The target is a LysM peptidoglycan-binding domain-containing protein from Megasphaera, or possibly one domain of it. Its site is largely helical, with flanking loops, and mixes acidic side chains with exposed hydrophobic ones.

Target sequence: MTLKKWAILVSVSALAGVAWGYCENQLKEKPTAPTVHVVEEGETVWSLARPIADRRGEDIRDTICQLMADNDIGIDAVIYPGQKIVIK

The starting binder is a nanobody: QVQLQESGGGLVQPGGSLRLSCAASGFTEDYLYLYWVRQAPEKGLEWVSTIRTDTGKTYYKDSVKGRFTVSRDNAKNTLYLQMNSLKPEDAAQYYCATLDDEIFSIHYRGQGTQVTVSS

Numbering runs sequentially along each chain, without an antibody scheme, and residues belong to the binder unless marked as the target's. All structures and binding effects described here are computed by a prediction model, and none is measured.

The first variant changes Y to Q at position 33, E to I at 102 and F to V at 104. Y33 contacts target D59, R61 and D62, E102 grazes target W46, and F104 lies against target W46, I64, M68 and I75. Predicted affinity is far lower, with no reliable placement of the binder. Losing two aromatic rings may remove much of its grip.

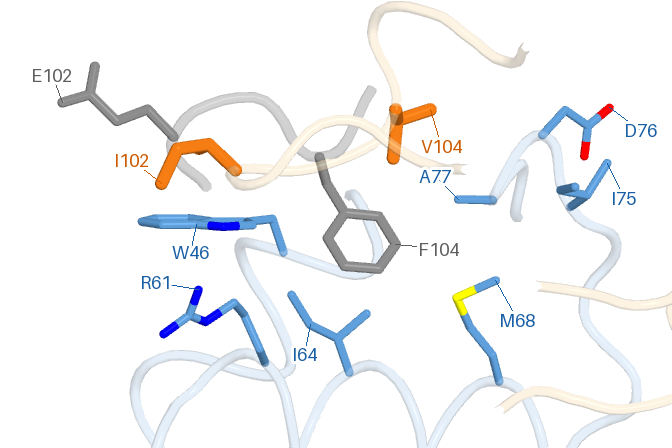
F to V at 104 and E to I at 102, old side chains gray and new orange, with target residues including W46, I64 and I75 in blue. Dashes in these pictures mark polar contacts in a single prediction; the description keeps to bonds found in a majority of the models.

The next changes are L to I at position 32, Y to R at 59 and F to M at 104. L32 brushes target D59 and R61, Y59 lies along target D62, C65 and Q66, and F104 covers the hydrophobic patch. This variant scores far below the start. Its pose is uncertain, but flexible chains may be poor substitutes for flat rings here.

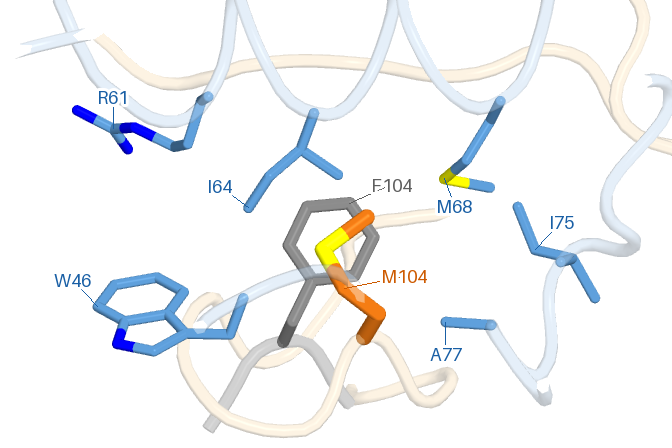
F to M at 104, near target W46, I64, M68 and I75.

Another variant combines L to M at position 34, L to I at 99, D to L at 101 and E to D at 102. L34 has no steady contact, L99 touches target I75, D101 forms a salt bridge with target R61, and E102 skims target W46. Predicted affinity is about unchanged, so the start is kept. L101 rests against target R61 and makes a backbone hydrogen bond to target W46, suggesting that the salt bridge is replaceable.

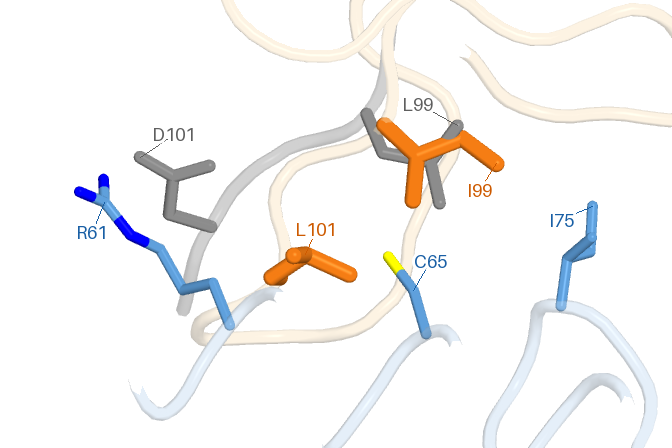
D to L at 101 and L to I at 99, with target R61, C65 and I75.

K to R at position 57, Y to F at 59 and D to W at 101 come next. K57 has no steady partner, Y59 hydrogen-bonds to target D62, and D101 pairs with target R61. The variant is a far better predicted binder and becomes the best design so far. R57, in CDR2, forms salt bridges with target E58 and D62, while F59 keeps the ring contacts. W101, in CDR3, spans target W46, R61, I64 and C65 and makes a backbone hydrogen bond to that W46. Added charge pairing and broader burial probably both help.

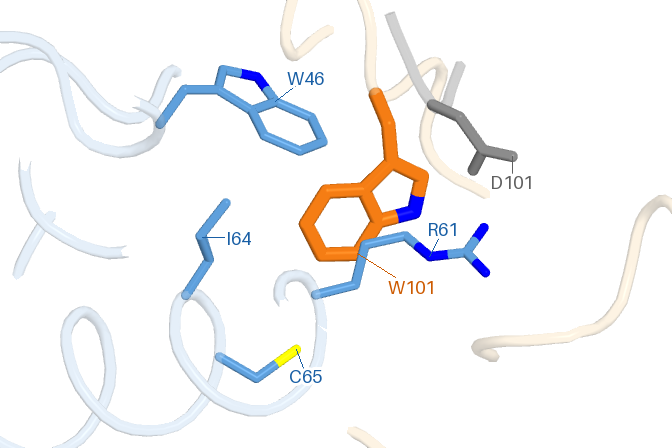
D to W at 101, among target W46, R61, I64 and C65.

With those changes carried forward, a variant tries Y to F at position 33, R to K at 57 and F to Y at 59. All three original residues meet target D62: Y33 by hydrogen bonds, R57 by a salt bridge and F59 by packing. The combination is predicted to weaken binding. Y59 regains its hydrogen bond, but F33 lacks the bonding hydroxyl and K57 forms no salt bridges, a likely net loss.

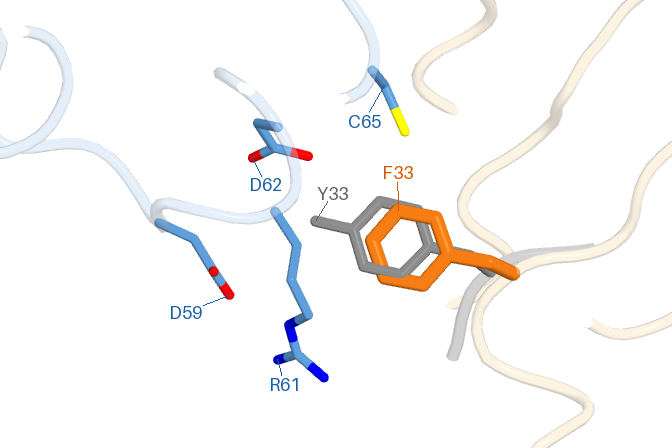
Y to F at 33, beside target R61, D62 and C65.

The following variant has Y to G at position 33, R to Y at 52, F to T at 59 and W to L at 101. Y33 and F59 flank target D62, R52 pairs with target D59 and D62, and W101 covers target R61 and I64. It scores far below the best design so far and cannot be placed with confidence, perhaps because so much bulk and a charge go at once.

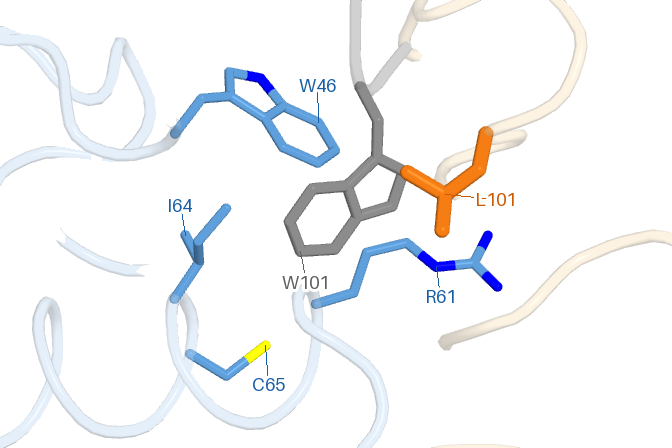
W to L at 101, with target W46, R61, I64 and C65.

Y to L at position 33 is tried with Y to I at 35 and R to N at 52. Y33 and R52 hold target D62, while Y35 lightly touches target C65. Predicted affinity is lower. L33 makes little contact, and N52 hydrogen-bonds to target D62, which loses its salt bridges to both arginines. New contacts from D54 and T55 apparently fail to compensate.

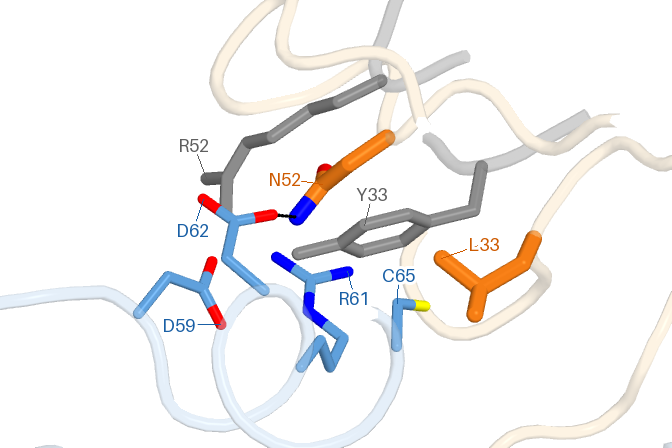
R to N at 52 and Y to L at 33, near target D59, R61 and D62.

Next are R to K at position 52, L to M at 99 and F to N at 104. R52 bridges target D59 and D62, L99 meets target I75, and F104 sits among target V45, W46, I64, D76 and A77. The result is a far poorer predicted binder. M99 keeps its contact, but K52 holds only target D62 and N104 merely grazes target W46. A small polar amide probably suits this hydrophobic patch badly.

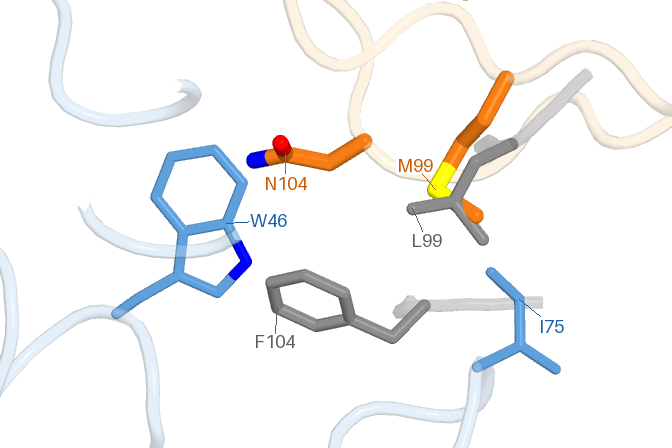
F to N at 104 and L to M at 99, with target W46 and I75.

A further variant carries Y to F at position 33, F to Y at 59, L to I at 99 and W to F at 101. Beforehand, Y33 and F59 meet target D62, L99 target I75, and W101 target W46 through its ring and backbone. It scores below the best design so far. Y59 adds a hydrogen bond, but F33 makes none and F101 no longer packs against target W46, either of which could explain the drop.

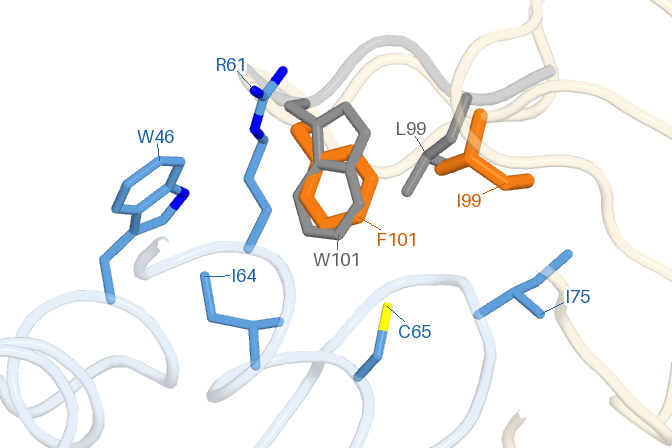
W to F at 101 and L to I at 99, near target W46, R61, I64 and I75.

Y to M at position 35 accompanies W to Y at 101 and F to L at 104. Y35 skims target C65, while W101 and F104 share target W46 and I64. These changes are predicted to weaken binding. Y101 retains only target R61, and L104 only target I64 and A77, so the smaller side chains seem to leave the patch underfilled.

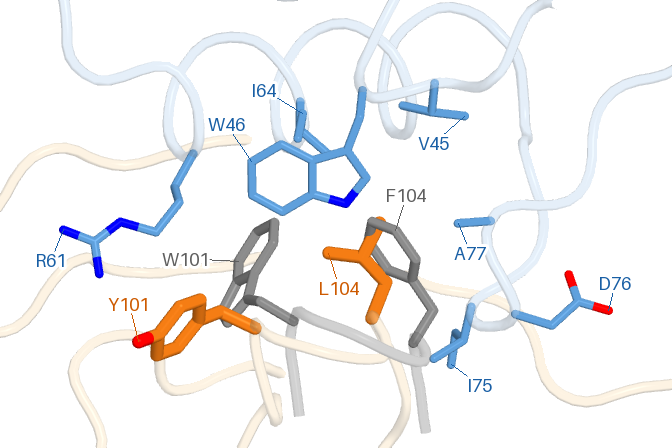
F to L at 104 and W to Y at 101, with target W46, R61, I64 and A77.

The changes now are L to I at position 32, Y to F at 33, R to S at 57 and F to G at 59. L32 brushes target R61, and the other three surround target D62. Predicted affinity is far lower, and no dependable pose emerges. Removing a hydroxyl, a charge and a ring around one aspartate is a plausible cause.

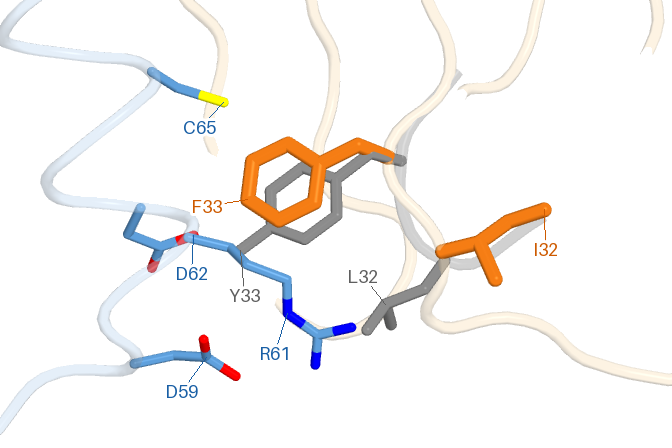
Y to F at 33 and L to I at 32, beside target D59, R61 and D62.

Another variant takes F to Y at position 59, W to L at 101 and I to L at 106. F59 lies along target D62, C65 and Q66, W101 reaches from target W46 to C65, and I106 touches target I75. It is a far poorer predicted binder. Y59 adds its hydrogen bond, but L101 contacts only target R61, L106 loosens, and R52 loses target D59. Leucine probably cannot replace the broad face of tryptophan.

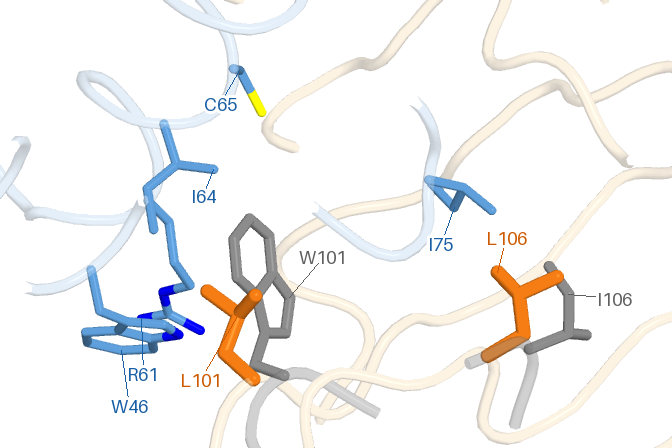
W to L at 101 and I to L at 106, with target W46, R61 and I75.

Y to F at position 33, F to Y at 59 and W to F at 101 then recur with L99 left alone, again altering contacts to target D62 and W46. Predicted affinity is lower than for the best design so far. F33 again lacks hydrogen bonds and F101 covers less, suggesting that I99 is not the cause of the earlier drop with this trio.

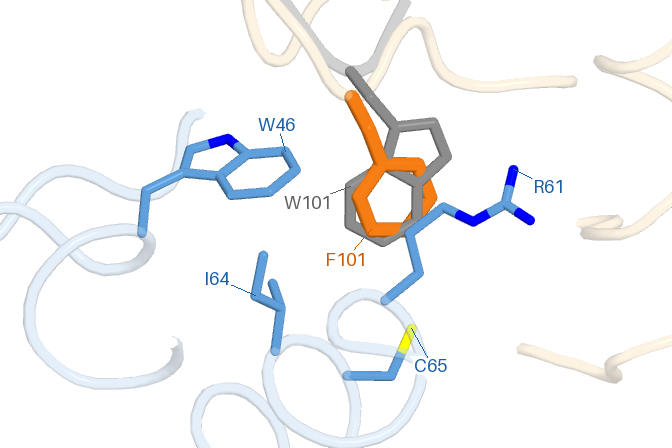
W to F at 101, among target W46, R61, I64 and C65.

L to I at position 32 comes with Y to F at 35 and F to V at 59. L32 and Y35 only graze the target, whereas F59 rests on target D62, C65 and Q66. The variant scores below the best design so far. F35 gains contact with target C65 and I75, but V59 misses target D62 and W101 stops packing against target W46. Valine may be too short here.

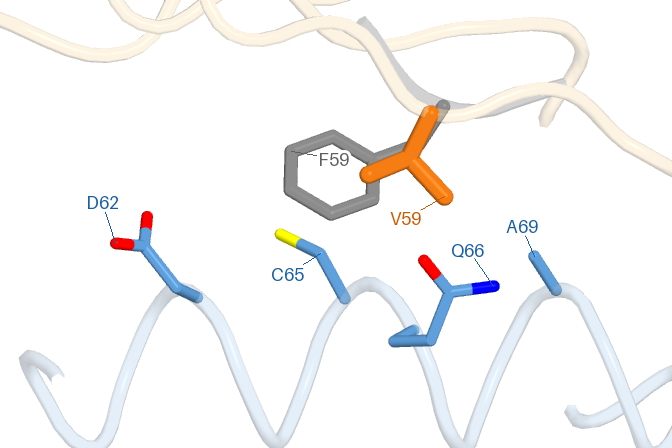
F to V at 59, facing target D62, C65, Q66 and A69.

The next set is L to Q at position 32, Y to H at 33, and R to Y at both 52 and 57. L32 skims target R61, Y33 bonds to target D62, and the arginines pair with target E58, D59 and D62 between them. It is predicted to weaken binding greatly. The placement is unreliable, but neutral tyrosines presumably leave the acidic cluster without a countercharge.

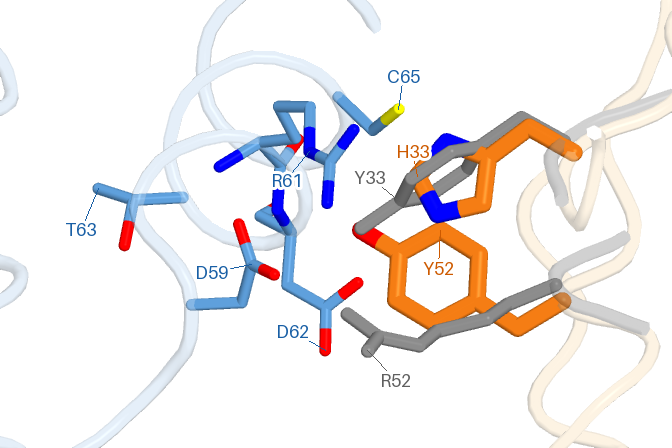
R to Y at 52 and Y to H at 33, near target D59, R61 and D62.

F to Y at position 59, W to L at 101 and I to L at 106 return, joined by I to T at 103. I103 has no steady contact, F59 and W101 share target C65, and I106 meets target I75. This variant scores far below the best design so far and has no trustworthy pose. The three repeated changes fare badly without T103, so they may be enough to explain it.

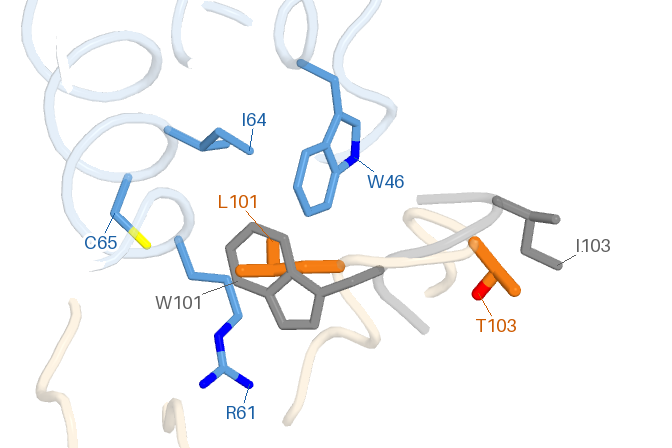
W to L at 101 and I to T at 103, with target W46, R61 and I64.

Another combination is L to P at position 32, Y to V at 33, R to I at 52 and L to D at 99. L32 brushes target R61, Y33 and R52 hold target D62, and L99 lies against target I75. Predicted affinity is far lower, with the binding geometry unresolved. Lost polar bonds, a proline in CDR1 and a charge beside target I75 could each contribute.

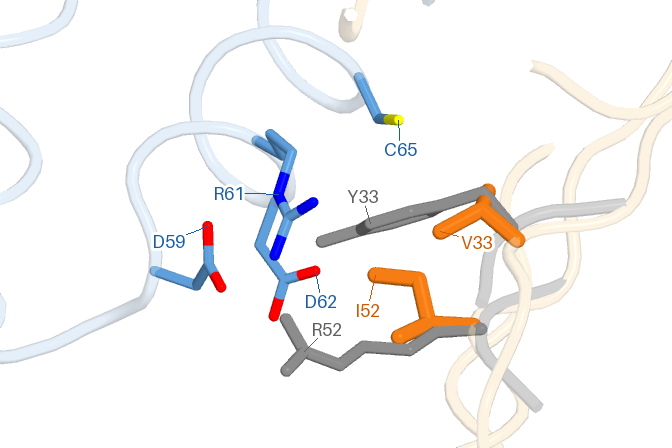
Y to V at 33 and R to I at 52, beside target D59, R61 and D62.

Y to I at position 33, F to W at 59 and F to K at 104 follow. Y33 and F59 meet target D62 and C65, and F104 covers the patch around target I64. This is a far poorer predicted binder. The pose shifts, and although W59 reaches target A69 and hydrogen-bonds to target Q66, I33 keeps only target C65 and K104 only target W46. Those losses likely outweigh the added contacts.

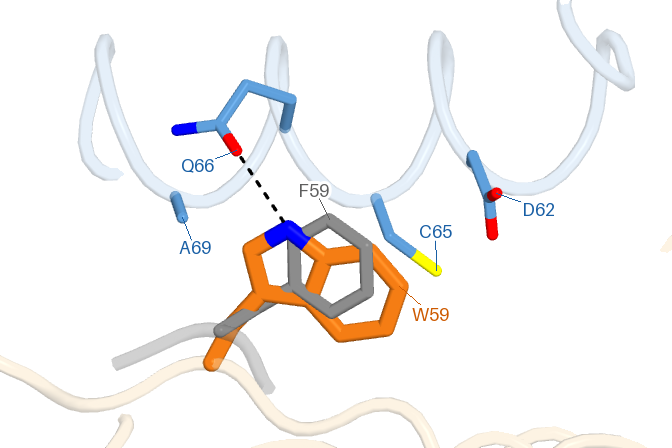
F to W at 59, facing target D62, C65, Q66 and A69.

A further variant changes E to Y at position 29, Y to I at 31, L to M at 34 and L to I at 99. The three CDR1 residues have no steady target contact, and L99 touches target I75. It is predicted to strengthen binding and becomes the best design so far. I99 keeps the same partner, the new CDR1 residues stay off the target, and R52 adds packing against target D62. The contacts do not clearly explain the gain.

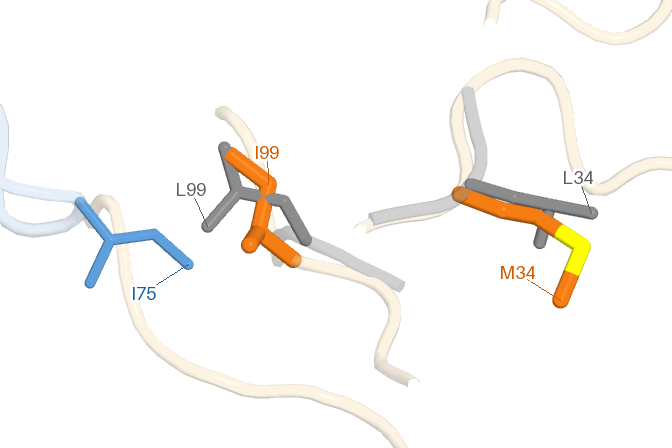
L to I at 99 and L to M at 34, with target I75.

That variant is the best overall: QVQLQESGGGLVQPGGSLRLSCAASGFTYDILYMYWVRQAPEKGLEWVSTIRTDTGRTFYKDSVKGRFTVSRDNAKNTLYLQMNSLKPEDAAQYYCATIDWEIFSIHYRGQGTQVTVSS

It differs from the start by carrying Y29, I31, M34, R57, F59, I99 and W101. Its predicted affinity is far higher, and its interface is modelled with moderate confidence.

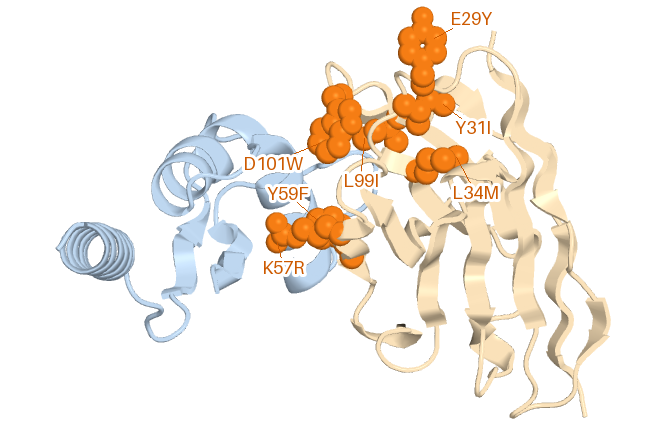
The final complex, target pale blue and binder pale orange, with side chains that differ from the start as orange spheres.

The predictions favor a binder that meets the target's acidic E58, D59 and D62 with arginines at 52 and 57 and a tyrosine hydroxyl at 33. They also favor large aromatic side chains: tryptophan at 101 across target W46, R61, I64 and C65, phenylalanine at 104 in the adjoining hydrophobic patch, and phenylalanine at 59 along the helix. An aliphatic residue at 99 suits target I75, and framework K61 pairs with target D72. Every variant combines several changes, so these preferences are inferred. On that evidence, the things to avoid are shrinking 101, making 104 smaller or polar, removing the hydroxyl at 33, and taking positive charge away from the acidic cluster.